Mutating a minibinder against an HTH merR-type protein

The target is an HTH merR-type domain-containing protein from Sphaerisporangium.

Target sequence: MTRGAKAVVEATGVPRTTLMRWVEEGLLQPRPRGRGTPQEWPAAEVAIAVLLARLVAAGMHTAPAAAVARTVVAFGLDEVELGQGLTLKIAPPPI

Starting binder: MKEVDFLASKDDKEMNEFEKELRSKGFKIEVDKDKGHIKASVSESQKKSFAKVLAELFSKFFFQ

Modelled complex:
């Protein structure tokens, strides 16, 4: 199942313009914005967007947040070692 | 084996460091320097080490 951009805005809680900027910057990768086709967001990409929004809200810079979020969703990780003896633990988002 | 396609850096020096470090750790990657993306092929056994390497590389470049 895929979702439109409005549903992703609602799921992430970020402004539509922020979400679209992240797509333009390549941080998020919905089905390519083709000529004459609306964006389609696979469930995995929605999960990545939600986690990216959570990490940014927690203070992580967007590029590392997006890369971490993508890896976490791809492999179902519940934690990420950050180096320096620090570990980020990731709780499932409330849905 | 999963493919992770992520924005690494549009700066040539930073991208070269990403490429060098990921290859030295044994990850197979494809680099798109124009878009600043790396597409890495990562196995289930590599998933935690991949996440760690990414976090370390990003912190190295964002705290300089």
């Amino acid at each position: 199942m895929t979702r439109g951009a409005k549903a992703v805005v609602e799921a992430t809680g970020v402004p539509r313009t922020t979400l679209m900027r992240w797509v333009e910057e390549g941080l998020l990768q919905p089905r390519p914005r083709g000529r004459g086709t609306p964006q389609e967001w696979p469930a995995a990409e929605v999960a990545i967007a939600v986690l990216l929004a959570r990490l940014v809200a927690a203070g992580m810079h967007t590029a590392p947040a997006a890369a971490v979020a993508r890896t976490v969703v791809a492999f179902g990780l519940d934690e990420v070692e950050l180096g320096q003896g620090l570990t980020l633990k990731i709780a499932p988002p409330p849905i | 084996m999963k493919e992770v396609d992520f924005l690494a850096s549009k700066d040539d020096k930073e991208m070269n460091e990403f490429e060098k470090e990921l290859r030295s750790k044994g990850f197979k990657i494809e680099v798109d320097k124009d878009k600043g993306h790396i597409k890495a092929s990562v196995s289930e056994s590599q998933k935690k080490s991949f996440a760690k390497v990414l976090a370390e590389l990003f912190s190295k470049f964002f705290f300089q």

All structures and outcomes here are computed predictions, not laboratory measurements.

Trial 1 makes V4W/F6I in the binder's first strand, where V4 rests against target R70 and F6 against target A67. The predicted complex is far weaker, so the starting binder remains the working design. The variant cannot be placed reliably on the target. Tryptophan may be too bulky, or isoleucine a poor substitute for a flat ring.

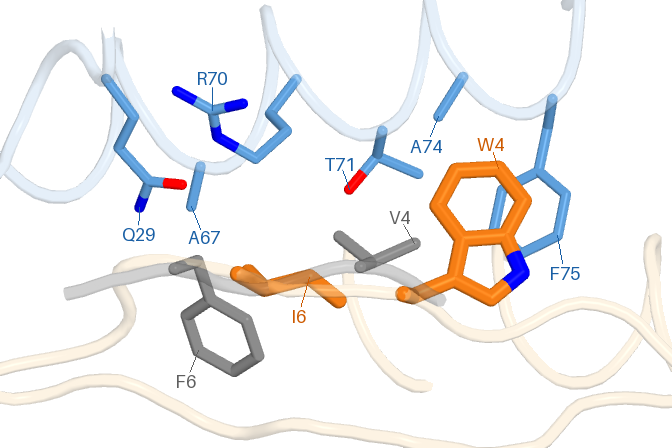
V4W/F6I near target A67, R70 and F75, with old side chains gray, new ones orange and target residues blue. Dashes in these pictures mark polar contacts in a single prediction; a bond that most other predictions lack is treated as absent in the text.

Trial 2 makes D5N/H37M. In the first strand, D5 forms backbone hydrogen bonds with target Q29 and R70; in the third, H37 lies against target G26. The prediction places this variant above the working design, and both mutations are kept. N5 retains the bonds, while M37 only grazes target G26 and Q29. The contacts do not explain the gain or show which mutation supplies it.

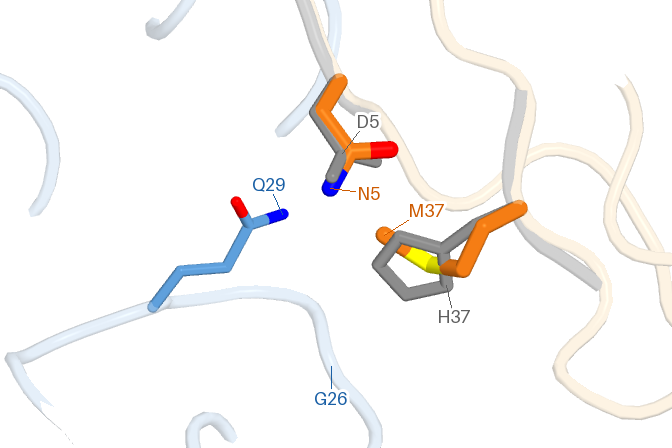
D5N/H37M with target G26 and Q29.

Trial 3 makes V4H/A51M, replacing the valine against target R70 and a second-helix alanine against target V80. Predicted affinity comes out far behind, and the pair is dropped. No dependable binding arrangement emerges. Both positions receive larger side chains, so crowding at either is plausible.

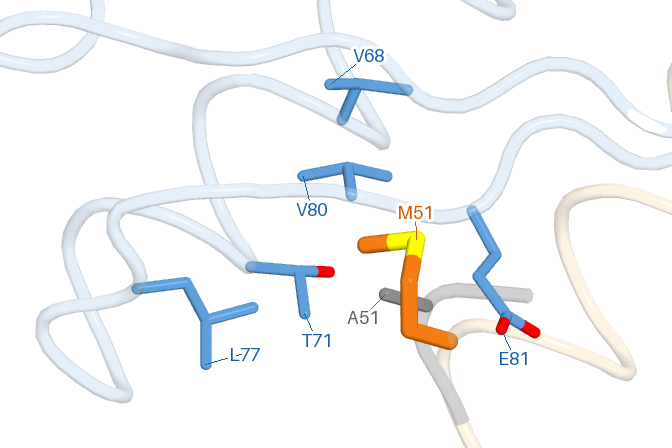
A51M among target V68, T71, L77 and V80.

Trial 4 makes N5D/L7N in the first strand, where N5 bonds to target Q29 and R70 and L7 leans on target L27. The computed verdict is a large loss, and neither mutation stays. The binder's placement becomes uncertain. The starting design bound confidently enough to show contacts with aspartate at 5, so suspicion falls on N7, which offers little nonpolar surface to target L27.

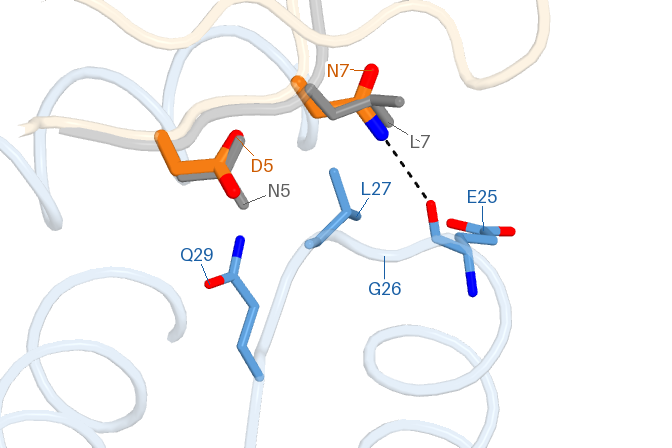
N5D/L7N beside target E25, G26, L27 and Q29.

Trial 5 makes F62L near the end of the second helix, where F62 brushes target H61, A63 and P64. The variant is predicted to grip about as firmly as the working design and is not adopted. Leucine settles against target H61 and P64 without benefit, suggesting that this position does not need a ring.

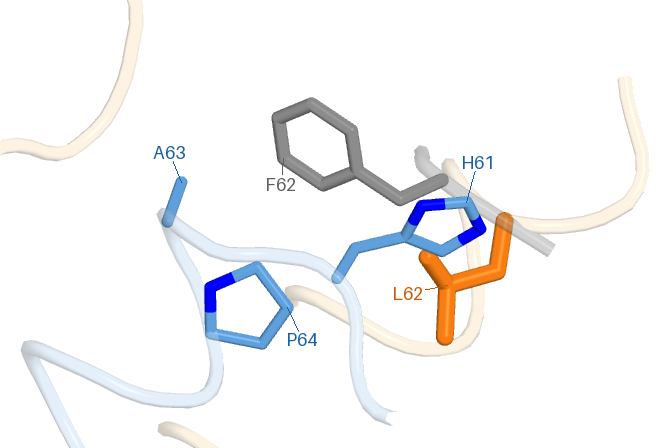
F62L with target H61, A63 and P64.

Trial 6 makes F63L in the same helix, where F63 lightly touches target H61 and P64. The modelled complex is essentially no different, so F63 stays. Leucine makes no lasting contact, which suggests the original touch contributes little.

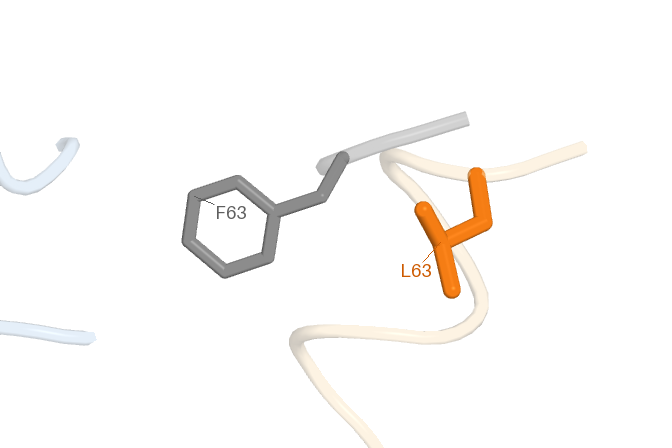
F63L, with the old binder laid onto the new pose and no target residue near enough to draw.

Trial 7 makes N5A, at the strand residue whose backbone bonds to target Q29 and R70. The prediction ranks it below the working design, and N5 stays. Alanine only skims those two residues, and the bonds disappear. Because alanine has the same backbone groups, the side chain probably helps indirectly, by holding the strand in position.

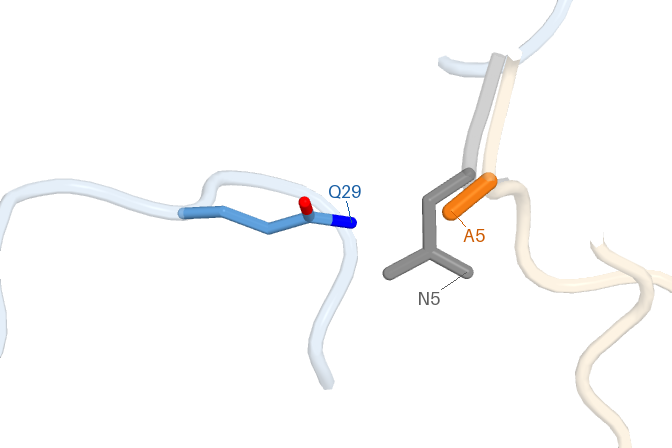
N5A next to target Q29.

Trial 8 makes F58Y in the second helix, where F58 covers target A63, P64 and A67. Predicted affinity comes out about even, and F58 is retained. Tyrosine keeps all these contacts. The shared six-membered ring appears to suit this patch of small nonpolar residues, with the hydroxyl adding little.

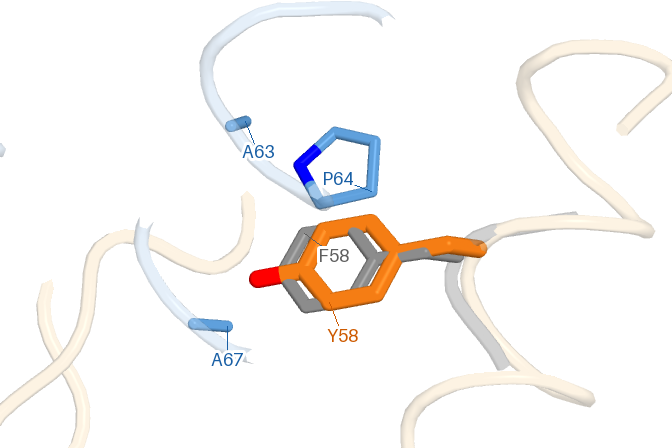
F58Y over target A63, P64 and A67.

Trial 9 makes K47G in the second helix, removing a lysine that lies along target F75 and L77. The predicted result is a gain, and G47 joins the working design. Glycine hardly reaches target T71, F75 and L77, but binder V4 now meets target F75 and binder L54 meets target A67. Removing a long, charged side chain from a hydrophobic area may let the binder seat more closely.

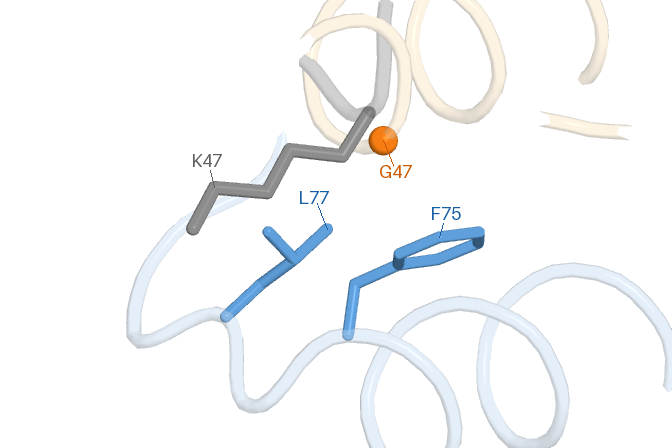
K47G beside target F75 and L77.

Trial 10 makes L7T/F58R, changing the leucine against target L27 and the ring over target A63, P64 and A67. The variant is expected to hold less firmly and is discarded. T7 keeps target L27 and adds hydrogen bonds to the backbone of target E25 and G26, but R58 retains only target P64. Nearby, binder F61 gains target H61, while binder F62 trades that residue for target M60. Losing the ring probably outweighs the new bonds.

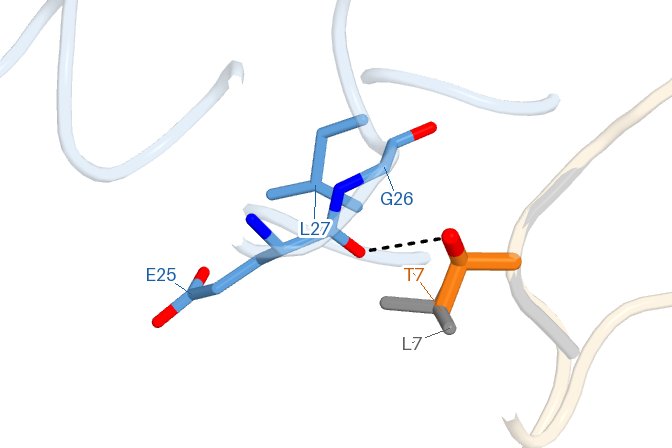
L7T with target E25, G26 and L27.

Trial 11 makes L7K/F61V. L7 contacts target L27, while binder F61, in the second helix, has no consistent partner on the target. The predicted complex is tighter, and both mutations carry forward. K7 still lies against target L27 and adds a hydrogen bond to the backbone of target E25, a double role that suits lysine's hydrocarbon stem and polar tip. V61 makes no regular contact, but binder F63 replaces F62 against target H61, so either mutation could contribute.

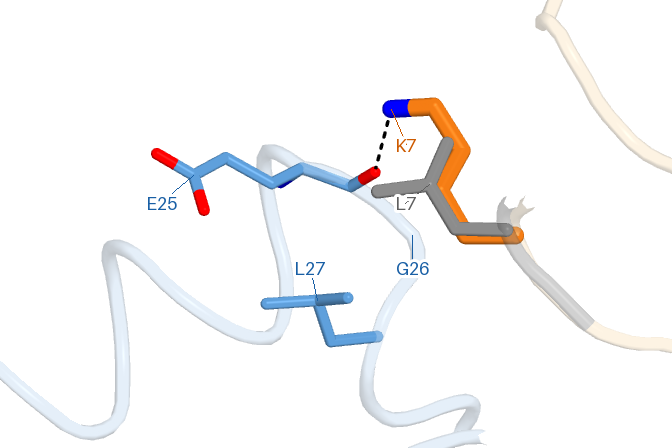
L7K with target E25, G26 and L27.

Trial 12 makes A51G/F58W in the second helix, where A51 sits against target T71 and V80 and F58 against target A63, P64 and A67. The prediction puts the pair far below the working design, and it is set aside. G51 keeps only faint contact with its neighbors, and W58 loses target A67. Thinner packing at both sites, and perhaps a looser helix, could account for this.

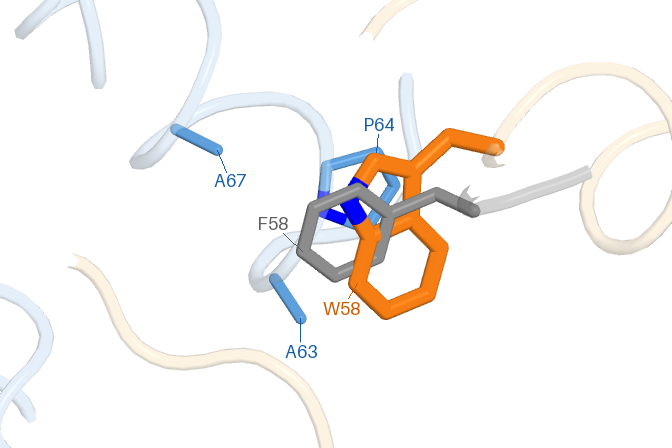
F58W over target A63, P64 and A67.

Trial 13 makes A55V, at a second-helix position facing target L82. Predicted affinity comes out ahead, and V55 enters the working design. Valine still contacts target L82, although binder A51 loses its hold on target V80. No new partner explains the gain, but the extra methyl groups may fill the space beside the leucine better.

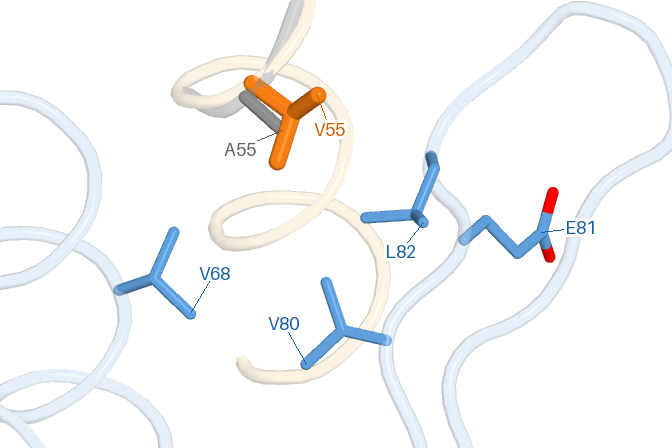
A55V among target V68, V80, E81 and L82.

Trial 14 makes N5R/S43L. N5 has its backbone bonds to target Q29 and R70 and now a further hydrogen bond to Q29, while S43, in a loop, grazes target F75. The computed verdict is no real change, so neither is kept. R5 preserves the backbone bonds without the extra one, and L43 stays at the fringe of target F75. The backbone pairing seems to matter more than the extra bond.

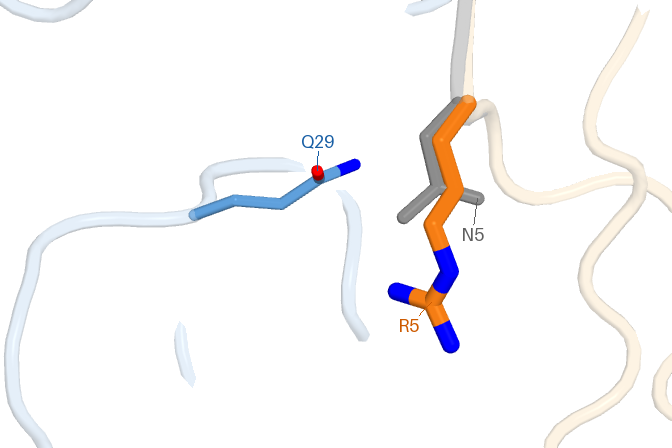
N5R next to target Q29.

Trial 15 makes F58G/F62L, removing the ring over target A63, P64 and A67 and another that brushes target A63. The modelled grip is less firm, and the pair is dropped. G58 only skims target P64, L62 comes against that proline, and binder M37 loses the contact it had with target G26. Since F62L alone was neutral earlier, the missing ring at 58 is the likelier cause.

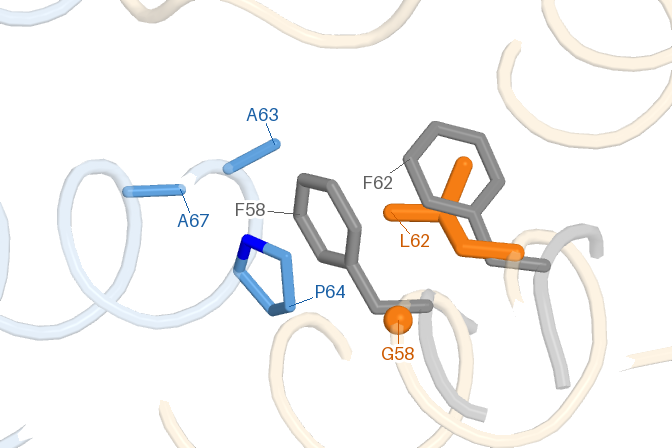
F58G/F62L with target A63, P64 and A67.

Trial 16 makes L54R/F58L at two second-helix residues that both contact target A67. The predicted complex is much weaker, and the working design is unchanged. The variant has no trustworthy placement. A charged arginine probably suits this nonpolar surface poorly, but the ring is lost at the same time.

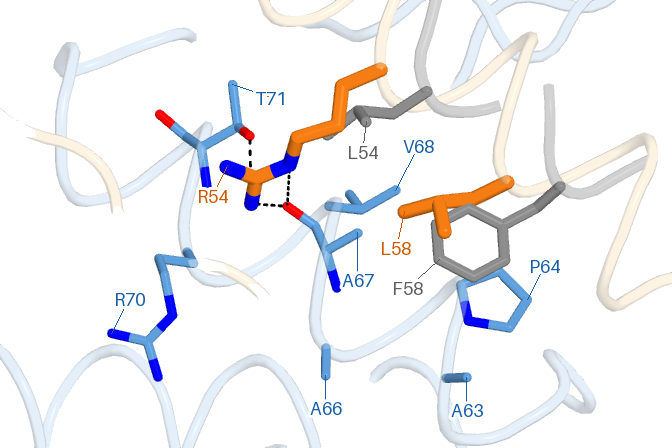
L54R/F58L near target A63, P64, A67 and T71.

Trial 17 makes F58L alone, again over target A63, P64 and A67. The prediction ranks it far below the working design, so F58 stays. Leucine keeps only target P64, which binder F62 now also contacts. Being hydrophobic is evidently not enough here, and this mutation could account for the previous loss by itself. The contacts leave unexplained why the glycine variant suffered less.

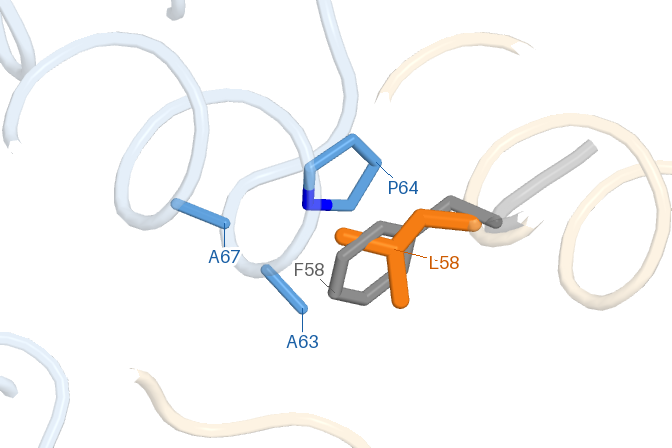
F58L with target A63, P64 and A67.

Trial 18 makes F63L again, now that binder F63 rests against target H61. Predicted affinity comes out roughly even, and F63 is retained. Leucine has no persistent contact, so even this closer contact seems dispensable.

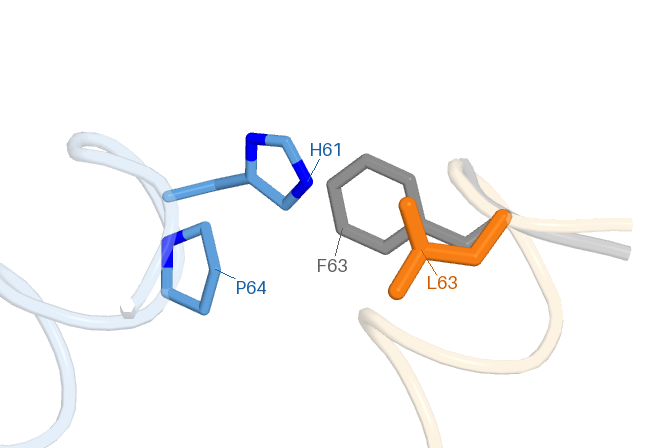
F63L with target H61 and P64.

Trial 19 makes F58W/F62L, changing the ring over target A63, P64 and A67 and the one grazing target A63. The predicted result is a loss, and neither is adopted. W58 again misses target A67. L62 reaches target H61, while binder F63 loses that residue and binder M37 loses target G26. The larger ring probably fits the patch less well.

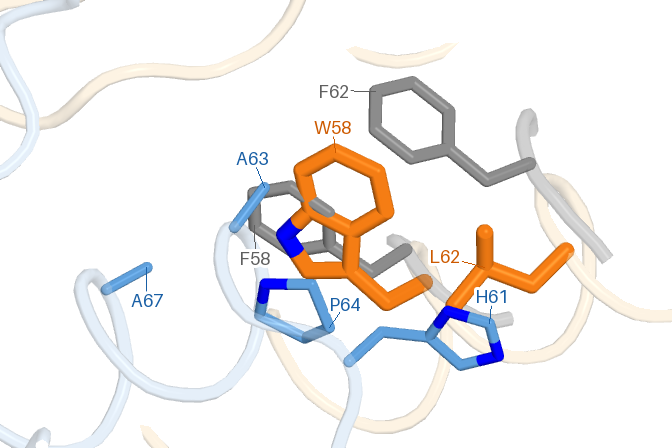
F58W/F62L with target H61, A63, P64 and A67.

The best design overall carries D5N/L7K/H37M/K47G/A55V/F61V. It is predicted to bind far better than the starting design, with a confidently modelled interface.

Final binder: MKEVNFKASKDDKEMNEFEKELRSKGFKIEVDKDKGMIKASVSESQGKSFAKVLVELFSKVFFQ

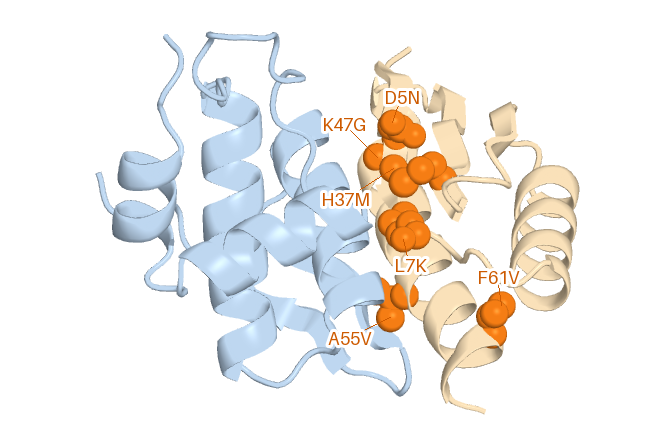
The final complex, with the target pale blue, the binder pale orange and side chains that differ from the start as orange spheres.

The predictions favor a binder that holds this target with both a strand and a helix. In the strand, position 5 should keep its backbone bonds to target Q29 and R70, as asparagine, aspartate and arginine do and alanine does not. Position 7 appears to want nonpolar contact with target L27, with lysine also reaching target E25. V4 and F6 are safest left alone, although their replacements were tried only in pairs.

In the helix, the predictions favor phenylalanine or tyrosine at 58 over target A63, P64 and A67; every variant with another residue there fared worse. They also favor valine over alanine at 55, against target L82, and glycine over lysine at 47, beside target F75 and L77. A51 and L54 are best kept, on evidence from paired mutations only. Binder K48 and K52 form salt bridges with target E79 and E81, though their value is untested, and positions 62 and 63 each tolerate leucine. The main things to avoid are losing the six-membered ring at 58, disturbing the strand's backbone bonds and, more tentatively, putting bulk or charge against the target's nonpolar surface.